# Substitutions in a nanobody against a Sphingomonadales STAS/SEC14 domain-containing protein

The target is a STAS/SEC14 domain-containing protein from Sphingomonadales.

Target sequence: MKGLQGTMTAKFDINHYPDDGLLLITMSGFFEIADIEAFAVARDAAHTELKCGPNQHLTLVDITQMSIQKQDAVAEFQRILSNPKTASKRIAFVVPRSLARGQIQRAAQGRNAEYFETIAEAEEWLISGVRK

Starting nanobody, numbered sequentially along the chain: QVQLVESGGGLVRTGGSLRLSCAASGSSARLFIVKWYRQAPGLQREWIATIPTVGPPRYASSVEGRFTGSRENEETVYLYLNNLEPEDTAVYYCEVFFLSLKASYWGQGTQVTVSS

Predicted structure:
Amino acid sequence: MKGLQGTMTAKFDINHYPDDGLLLITMSGFFEIADIEAFAVARDAAHTELKCGPNQHLTLVDITQMSIQKQDAVAEFQRILSNPKTASKRIAFVVPRSLARGQIQRAAQGRNAEYFETIAEAEEWLISGVRK
Amino acid sequence: QVQLVESGGGLVRTGGSLRLSCAASGSSARLFIVKWYRQAPGLQREWIATIPTVGPPRYASSVEGRFTGSRENEETVYLYLNNLEPEDTAVYYCEVFFLSLKASYWGQGTQVTVSS
């Protein structure tokens, strides 16, 4: 009964800030394909509310609480992230010192994306565009 | 804990200039989006400028052309006040959204007084 609790339920939260050109995304748990489809719909709606073209907003994605995902889920995230019409100017992923970093690096291949252990480091890069 | 400090206010004659500063101190928080407001005695707080991370600064029509915002670095933003008039007399505040906290904070304000 209790052997798999803690990371099983997929959850996401998307906050958009049109005046600031910013998306804040937090994701946790283990995503099935239906969860990823729901996320994609919500992310596209939030992007529409920003009223910007491609490469005209910043995104922070906090995935410190995401579980290791199945390969078909990683492939589906890759498909979503490859859409050039909704691409961020910079996208910062906050990933703990876990093995999940490789999954997100594969999913975000080809994007202007960087990977950080803390939100503070991610924030600095989103502002400056210069990796320290 | 993050603290915001406005500075650079003071007494200046009509037509004068000041440079206000909004700076974060304490932890290593960065000024993600900086908004400036002012509050004259007896009036509501008025938005006057936004200095975003992406895109150009924006200004209220009452100050456009006279006030200029610029980001010095991730920890400091300036607001240059030029051609000051007595009507610009107010306490000036920065409000900063801190991405790491997912929240906005206000400084304590800096007084600007413009004499004739």

Every structure and every binding effect described here comes from computation, and nothing has been measured at the bench.

## Step 1: F32Y + S100F + K102T

Three substitutions go in together. F32, in CDR1, sits on a greasy patch of the target made by L22, L58, L126 and I127. S100, in CDR3, packs against the target's A120, and K102, further along the same loop, makes only light contact with L24, T26, D62 and I119.

The triple variant ranks worse than the starting design, which stays the best design so far. The model gives no reliable placement for the new side chains, so their contacts can't be read. One plausible factor is that Y32 brings a polar hydroxyl to an apolar patch, but the three effects can't be separated.

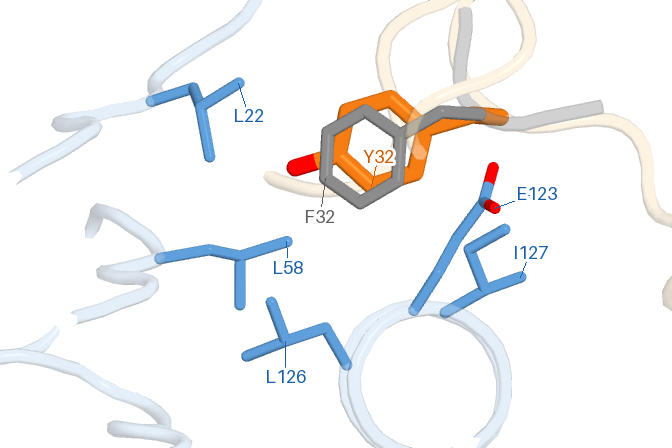
F32Y in close-up, with the old side chain gray, the new one orange and target residues L22, L58, E123, L126 and I127 blue. The close-ups each come from a single predicted structure, whose polar contacts are dashed; the text follows the consensus of the predictions, so the two can differ.

## Step 2: S100T + S104T

Both substitutions are in CDR3, and each adds one methyl group to a serine. S100 rests on the target's A120, while S104 has no steady contact with the target at all.

Computed binding goes down, and the starting design is kept. Neither threonine has a trustworthy modelled position. The contacts don't explain this result: the changes are small, and one of them is at a residue that wasn't touching the target.

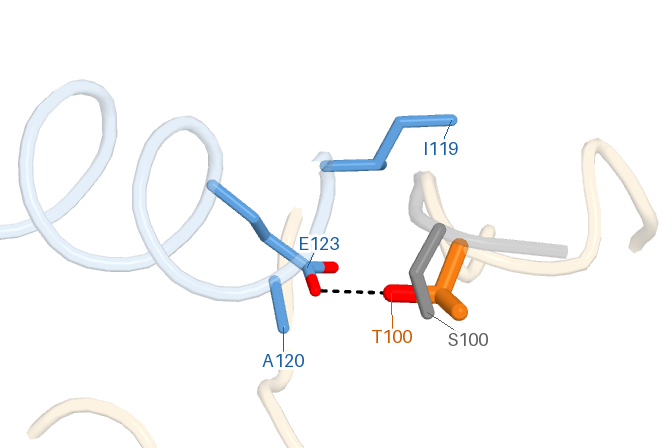
S100T in close-up, with target residues I119, A120 and E123.

## Step 3: L99F

This is a single substitution, so whatever happens belongs to it. L99 is near the middle of CDR3. Its side chain packs on the target's L24, L60 and E123, and its backbone hydrogen-bonds to E123.

L99F is predicted to bind worse, and the best design so far doesn't change. The pose of F99 is too uncertain to list its contacts. Phenylalanine is just as greasy as leucine but bulkier and flat, so the likely problem is size or shape rather than polarity.

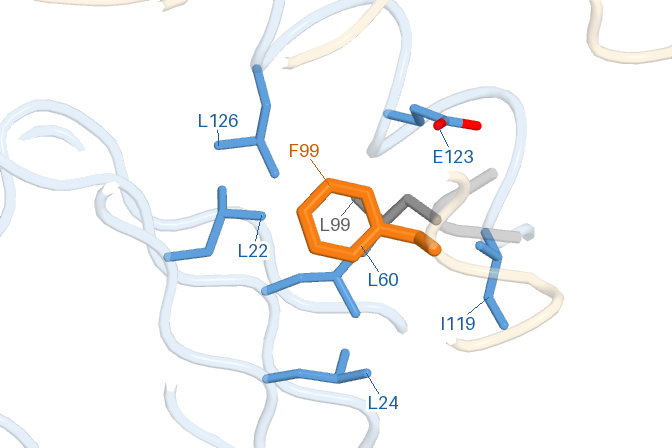
L99F in close-up, with target residues L22, L24, L60, I119, E123 and L126.

## Step 4: F32Y + K102E

F32Y returns, this time with a charge reversal at K102. In the best design so far, F32 still covers L22, L58, L126 and I127 of the target, and K102 still lies lightly against L24, T26, D62 and I119.

The pair ranks worse and is dropped. The model doesn't settle on a position for either new side chain. K102E places a negative charge in the neighborhood of the target's D62, also negative, which may cost something. How much of the loss comes from Y32 remains open.

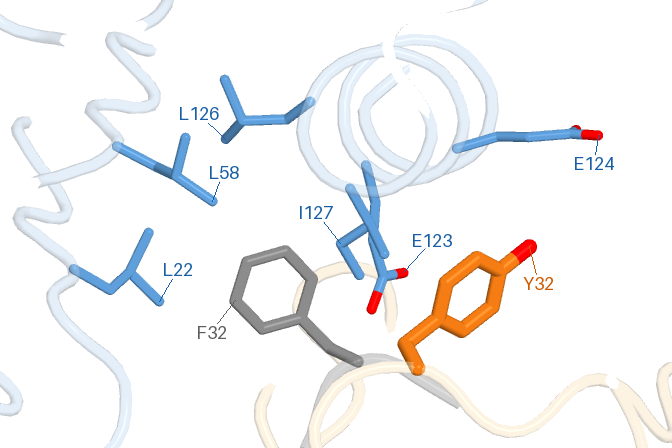
F32Y in close-up, with target residues L22, L58, E123, E124, L126 and I127.

## Step 5: F32N + K102E

K102E is kept from the previous pair, but position 32 now gets asparagine. The residues being replaced have the same roles as before: F32 on the apolar patch, K102 at the edge near D62.

Again the prediction is worse binding, and the starting design remains the reference. There is no dependable view of the new contacts. Asparagine is small and polar, so it probably can't replace the greasy surface that phenylalanine offers L22, L58, L126 and I127. K102E may contribute as well.

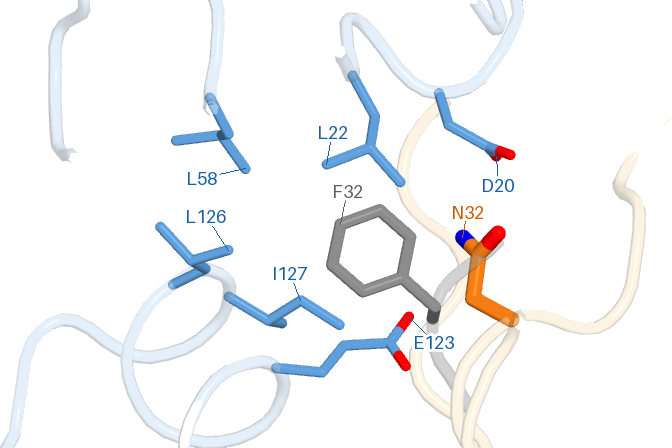
F32N in close-up, with target residues D20, L22, L58, E123, L126 and I127.

## Step 6: L31D + F32Y

Here two neighbors in CDR1 change. L31 only grazes the target's I127, whereas F32 is the residue buried against L22, L58, L126 and I127.

The double variant ranks worse, so nothing is carried forward. Its side chains can't be placed with confidence. Aspartate brings a negative charge to the edge of an apolar patch, which is a reasonable suspect, though F32Y is present too and the two aren't tested apart.

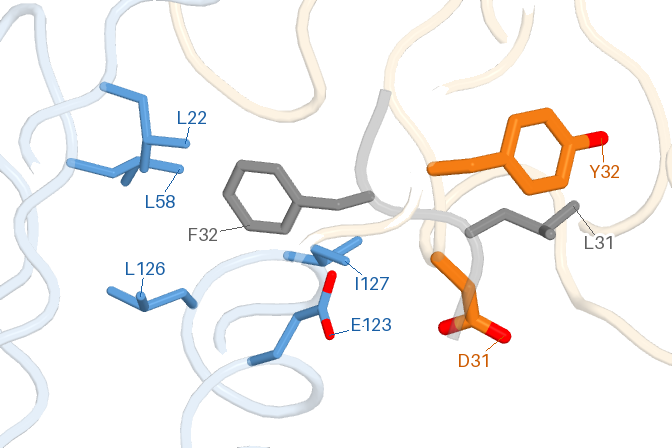
L31D and F32Y in close-up, with target residues L22, L58, E123, L126 and I127.

## Step 7: R58Y + L99V

One substitution is in CDR2 and the other in CDR3. The side chain of R58 hydrogen-bonds to the backbone of the target's D19. L99 packs on L24, L60 and E123, with its backbone bonded to E123.

This pair is predicted to bind better and becomes the best design so far. Y58 hydrogen-bonds to D19 and packs on it, while V99 now rests on Y17 and L22. The whole pose shifts: L31 packs on L22, the backbones of R30 and L31 both bond to E123, and F32 gives up L22, L58 and I127. The smaller valine may allow that resettling, but the gain can't be divided between the two substitutions.

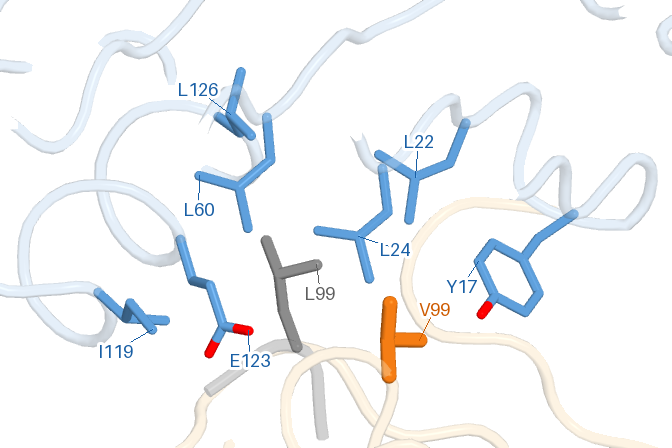
L99V in close-up, with target residues Y17, L22, L24, L60, I119, E123 and L126.

## Step 8: P52M

P52 is in CDR2 and packs on D19 and D20, two acidic residues in a loop of the target. It is replaced alone.

Computed binding goes down by a large margin, and the step 7 design is kept. M52 has no clear modelled position. Proline is compact and rigid while methionine is long and flexible, so the likely loss is a firm, well-shaped contact with the acidic loop.

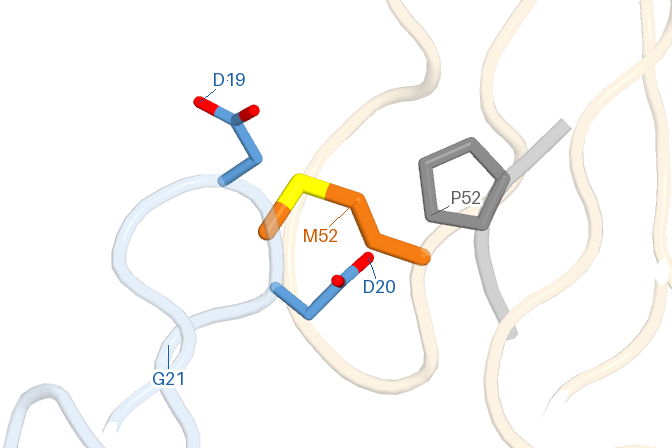
P52M in close-up, with target residues D19, D20 and G21.

## Step 9: V99L + S100T + S104T

All three substitutions are in CDR3. V99 packs on the target's Y17 and L22, S100 now hydrogen-bonds to E123, and S104 still touches nothing steadily.

The triple variant ranks far worse, and the best design so far stands. No new contacts can be read from the model. The contacts don't account for so large a drop, and with three substitutions at once, none can be singled out.

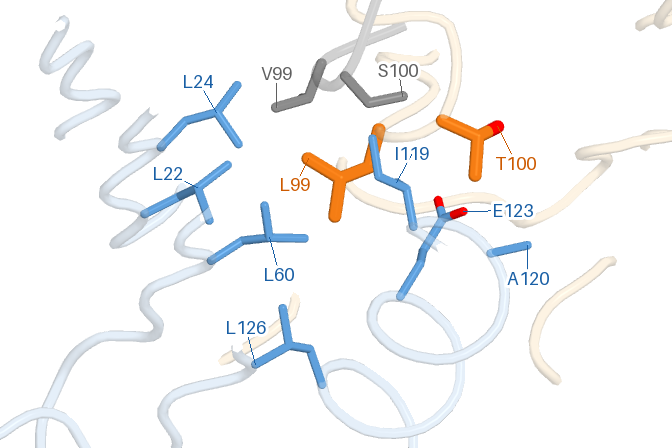
V99L and S100T in close-up, with target residues L22, L24, L60, I119, A120, E123 and L126.

## Step 10: G55S + Y58R + S100T

Two CDR2 substitutions join one in CDR3. G55 has only its backbone to offer, which bonds to the target's D20. Y58 hydrogen-bonds to D19 and packs on it, and S100 bonds to E123.

The combination is predicted to bind better and is carried forward. S55 keeps the backbone bond and adds side-chain hydrogen bonds to D20. R58 forms a salt bridge with D19, and T100 keeps its bond to E123 while packing on I119. Elsewhere, I33 now packs on D19 and D20, and K35 forms a salt bridge with D19. More polar and positive partners for an acidic loop would fit the gain, though no single substitution is isolated.

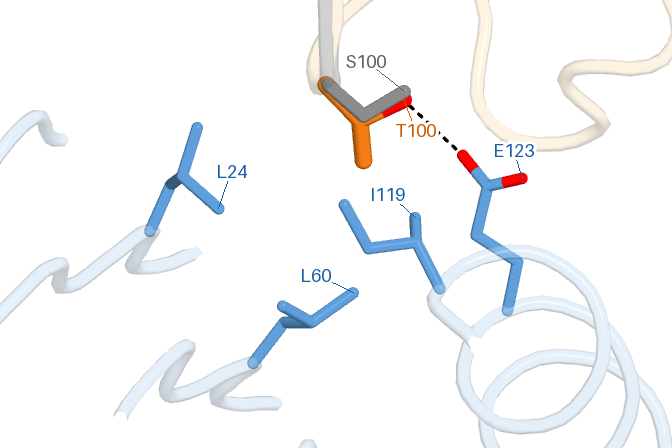
S100T in close-up, with target residues L24, L60, I119 and E123.

## Step 11: I33A + V54Y

I33, in CDR1, packs on D19 and D20 of the target. V54, in CDR2, packs on D20, L58 and I127, and its backbone bonds to D20.

This variant ranks far worse, leaving the step 10 design in place. Neither new side chain is placed reliably. Alanine has much less surface than isoleucine to lay against the loop, which may be part of the loss; the larger tyrosine at 54 could matter just as much.

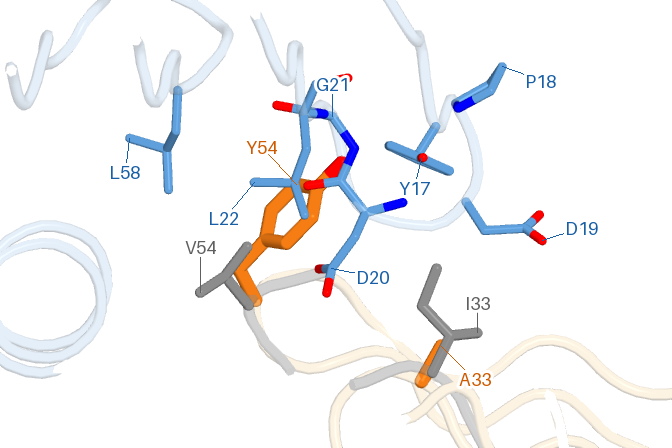
V54Y and I33A, laid onto the earlier design's pose, with target residues Y17, P18, D19, D20, G21, L22 and L58.

## Step 12: L31M + S55K + T100K

L31 packs on L22, E123 and I127 of the target, with a backbone bond to E123. S55 bonds to D20 through both side chain and backbone. T100 packs on I119 and E123 and bonds to E123.

Predicted binding falls sharply, and the best design so far is unchanged. The new contacts are unresolved. Two added lysines near acidic residues might look attractive on charge alone, so the result suggests that opposite charge isn't sufficient here. Which substitution does the harm is unknown.

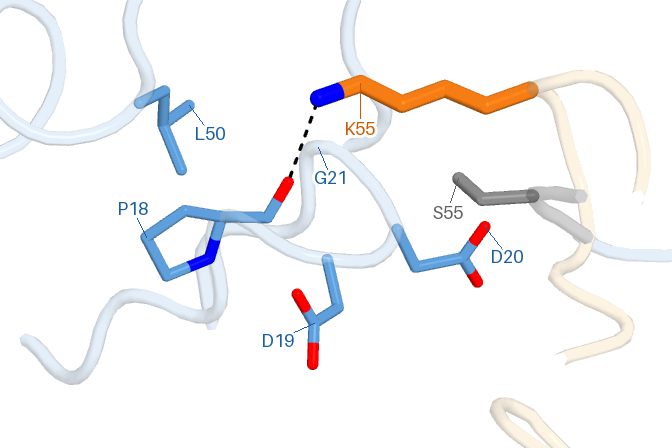
S55K in close-up, with target residues P18, D19, D20, G21 and L50.

## Step 13: F32L + S55D

Since the pose shifted, F32 has only slight contact with the target, at D20. S55 still holds D20 with side-chain and backbone hydrogen bonds.

The pair ranks far worse and is discarded. Its side chains have no settled positions. D55 would set a negative charge beside the target's D19 and D20, so repulsion is the simplest explanation, with some contribution from F32L not ruled out.

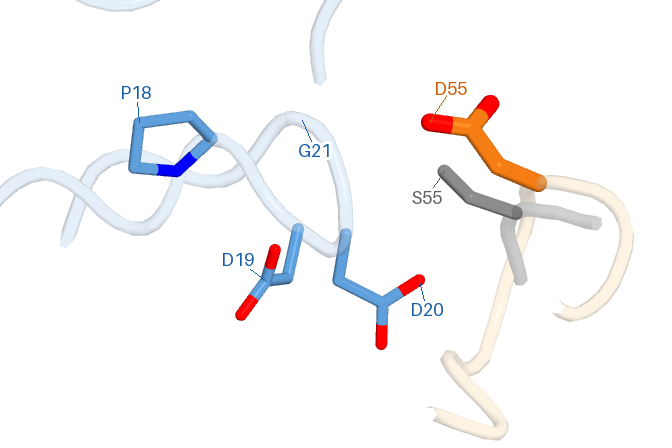
S55D, laid onto the earlier design's pose, with target residues P18, D19, D20 and G21.

## Step 14: L31F + S55N

L31 packs on L22, E123 and I127 and bonds to E123 through its backbone. S55 has its network of bonds to D20.

This double substitution ranks better and becomes the best design so far. F31 keeps the backbone bond and spreads over D20, L22, L58, E123, L126 and I127. The side chain of N55 bonds to the backbone of D19, and its own backbone still bonds to D20. T53 gains a hydrogen bond to D20, while K35 loses its salt bridge with D19. The larger apolar surface of F31 probably helps, but N55 arrives with it.

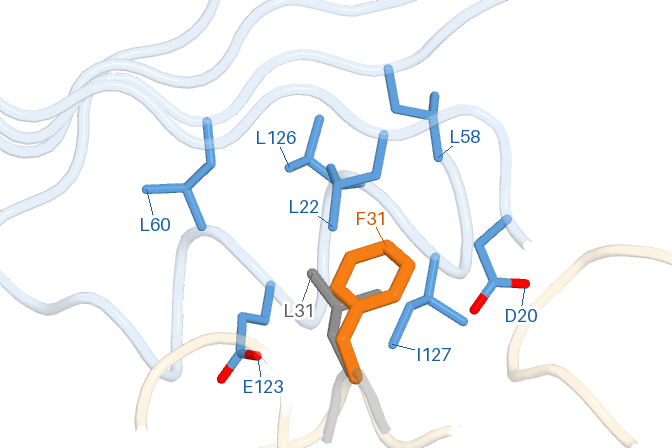
L31F in close-up, with target residues D20, L22, L58, L60, E123, L126 and I127.

## Step 15: V99L

Position 99 changes alone. V99 packs on the target's Y17 and little else.

V99L is predicted to bind better, and it is carried forward. L99 packs on L22, L24, L60 and E123, and the pose shifts once more. R30 trades its backbone bond to E123 for a salt bridge with the same residue, F32 packs on D20 and L22, and F31 lets go of those two. Leucine's extra length likely lets it fill an apolar pocket that valine leaves underused.

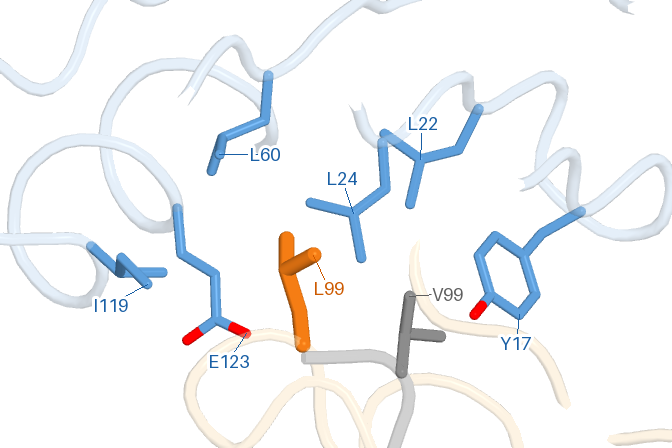
V99L in close-up, with target residues Y17, L22, L24, L60, I119 and E123.

## The final design

The step 15 design is the best overall, and it ranks far better than the start. Positions 58 and 99 are back to their original arginine and leucine, so the net changes are L31F, G55N and S100T.

Final nanobody sequence: QVQLVESGGGLVRTGGSLRLSCAASGSSARFFIVKWYRQAPGLQREWIATIPTVNPPRYASSVEGRFTGSRENEETVYLYLNNLEPEDTAVYYCEVFFLTLKASYWGQGTQVTVSS

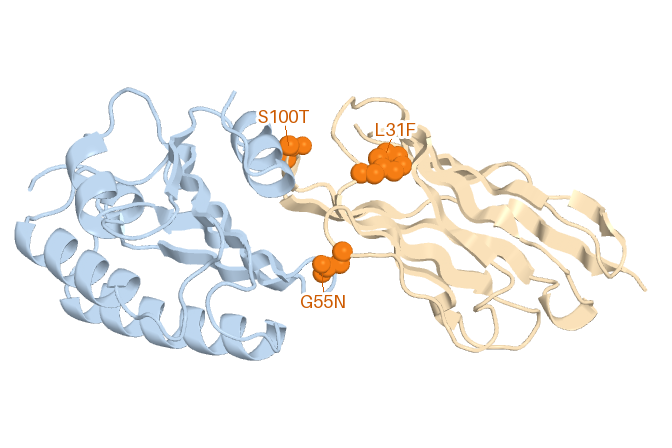
The whole final complex, with the target pale blue, the binder pale orange and the side chains that differ from the start shown as orange spheres.

## What this target wants from a binder

The predictions favor a binder that treats this site as two surfaces: an acidic loop at D19 and D20, and an apolar patch lined by L22, L24, L58, L60 and I127, with E123 at its side.

For the loop, they favor compact CDR2 contacts and well-placed polar or positive groups. P52 is best left alone, since its only replacement, tested singly, is far worse. Position 55 does well with serine or asparagine, while the variants with lysine or aspartate there fall sharply, always with other substitutions present. R58 forms a salt bridge with D19 in the final model, as does K35; tyrosine at 58 also appears in an improved design. I33 and V54 are worth keeping, though they were only changed together.

For the patch, leucine at 99 is the best-supported choice: phenylalanine is worse in the original pose, and valine is worse in the later one. Phenylalanine at 31 looks favorable, though it came with S55N. F32 is safest unchanged, since every variant that replaces it ranks worse, never with that substitution alone.

At the CDR3 edge, K102 forms a salt bridge with D62 in the final model, and losing or reversing its charge appears only in worse variants. Threonine at 100 depends on its company: it fails twice alongside S104T and succeeds without it, which puts S104T under suspicion but doesn't settle the matter.

What to avoid, then, is negative charge near D19, D20 or D62, polar groups pushed into the leucine patch, and the assumption that any lysine near an acid will help.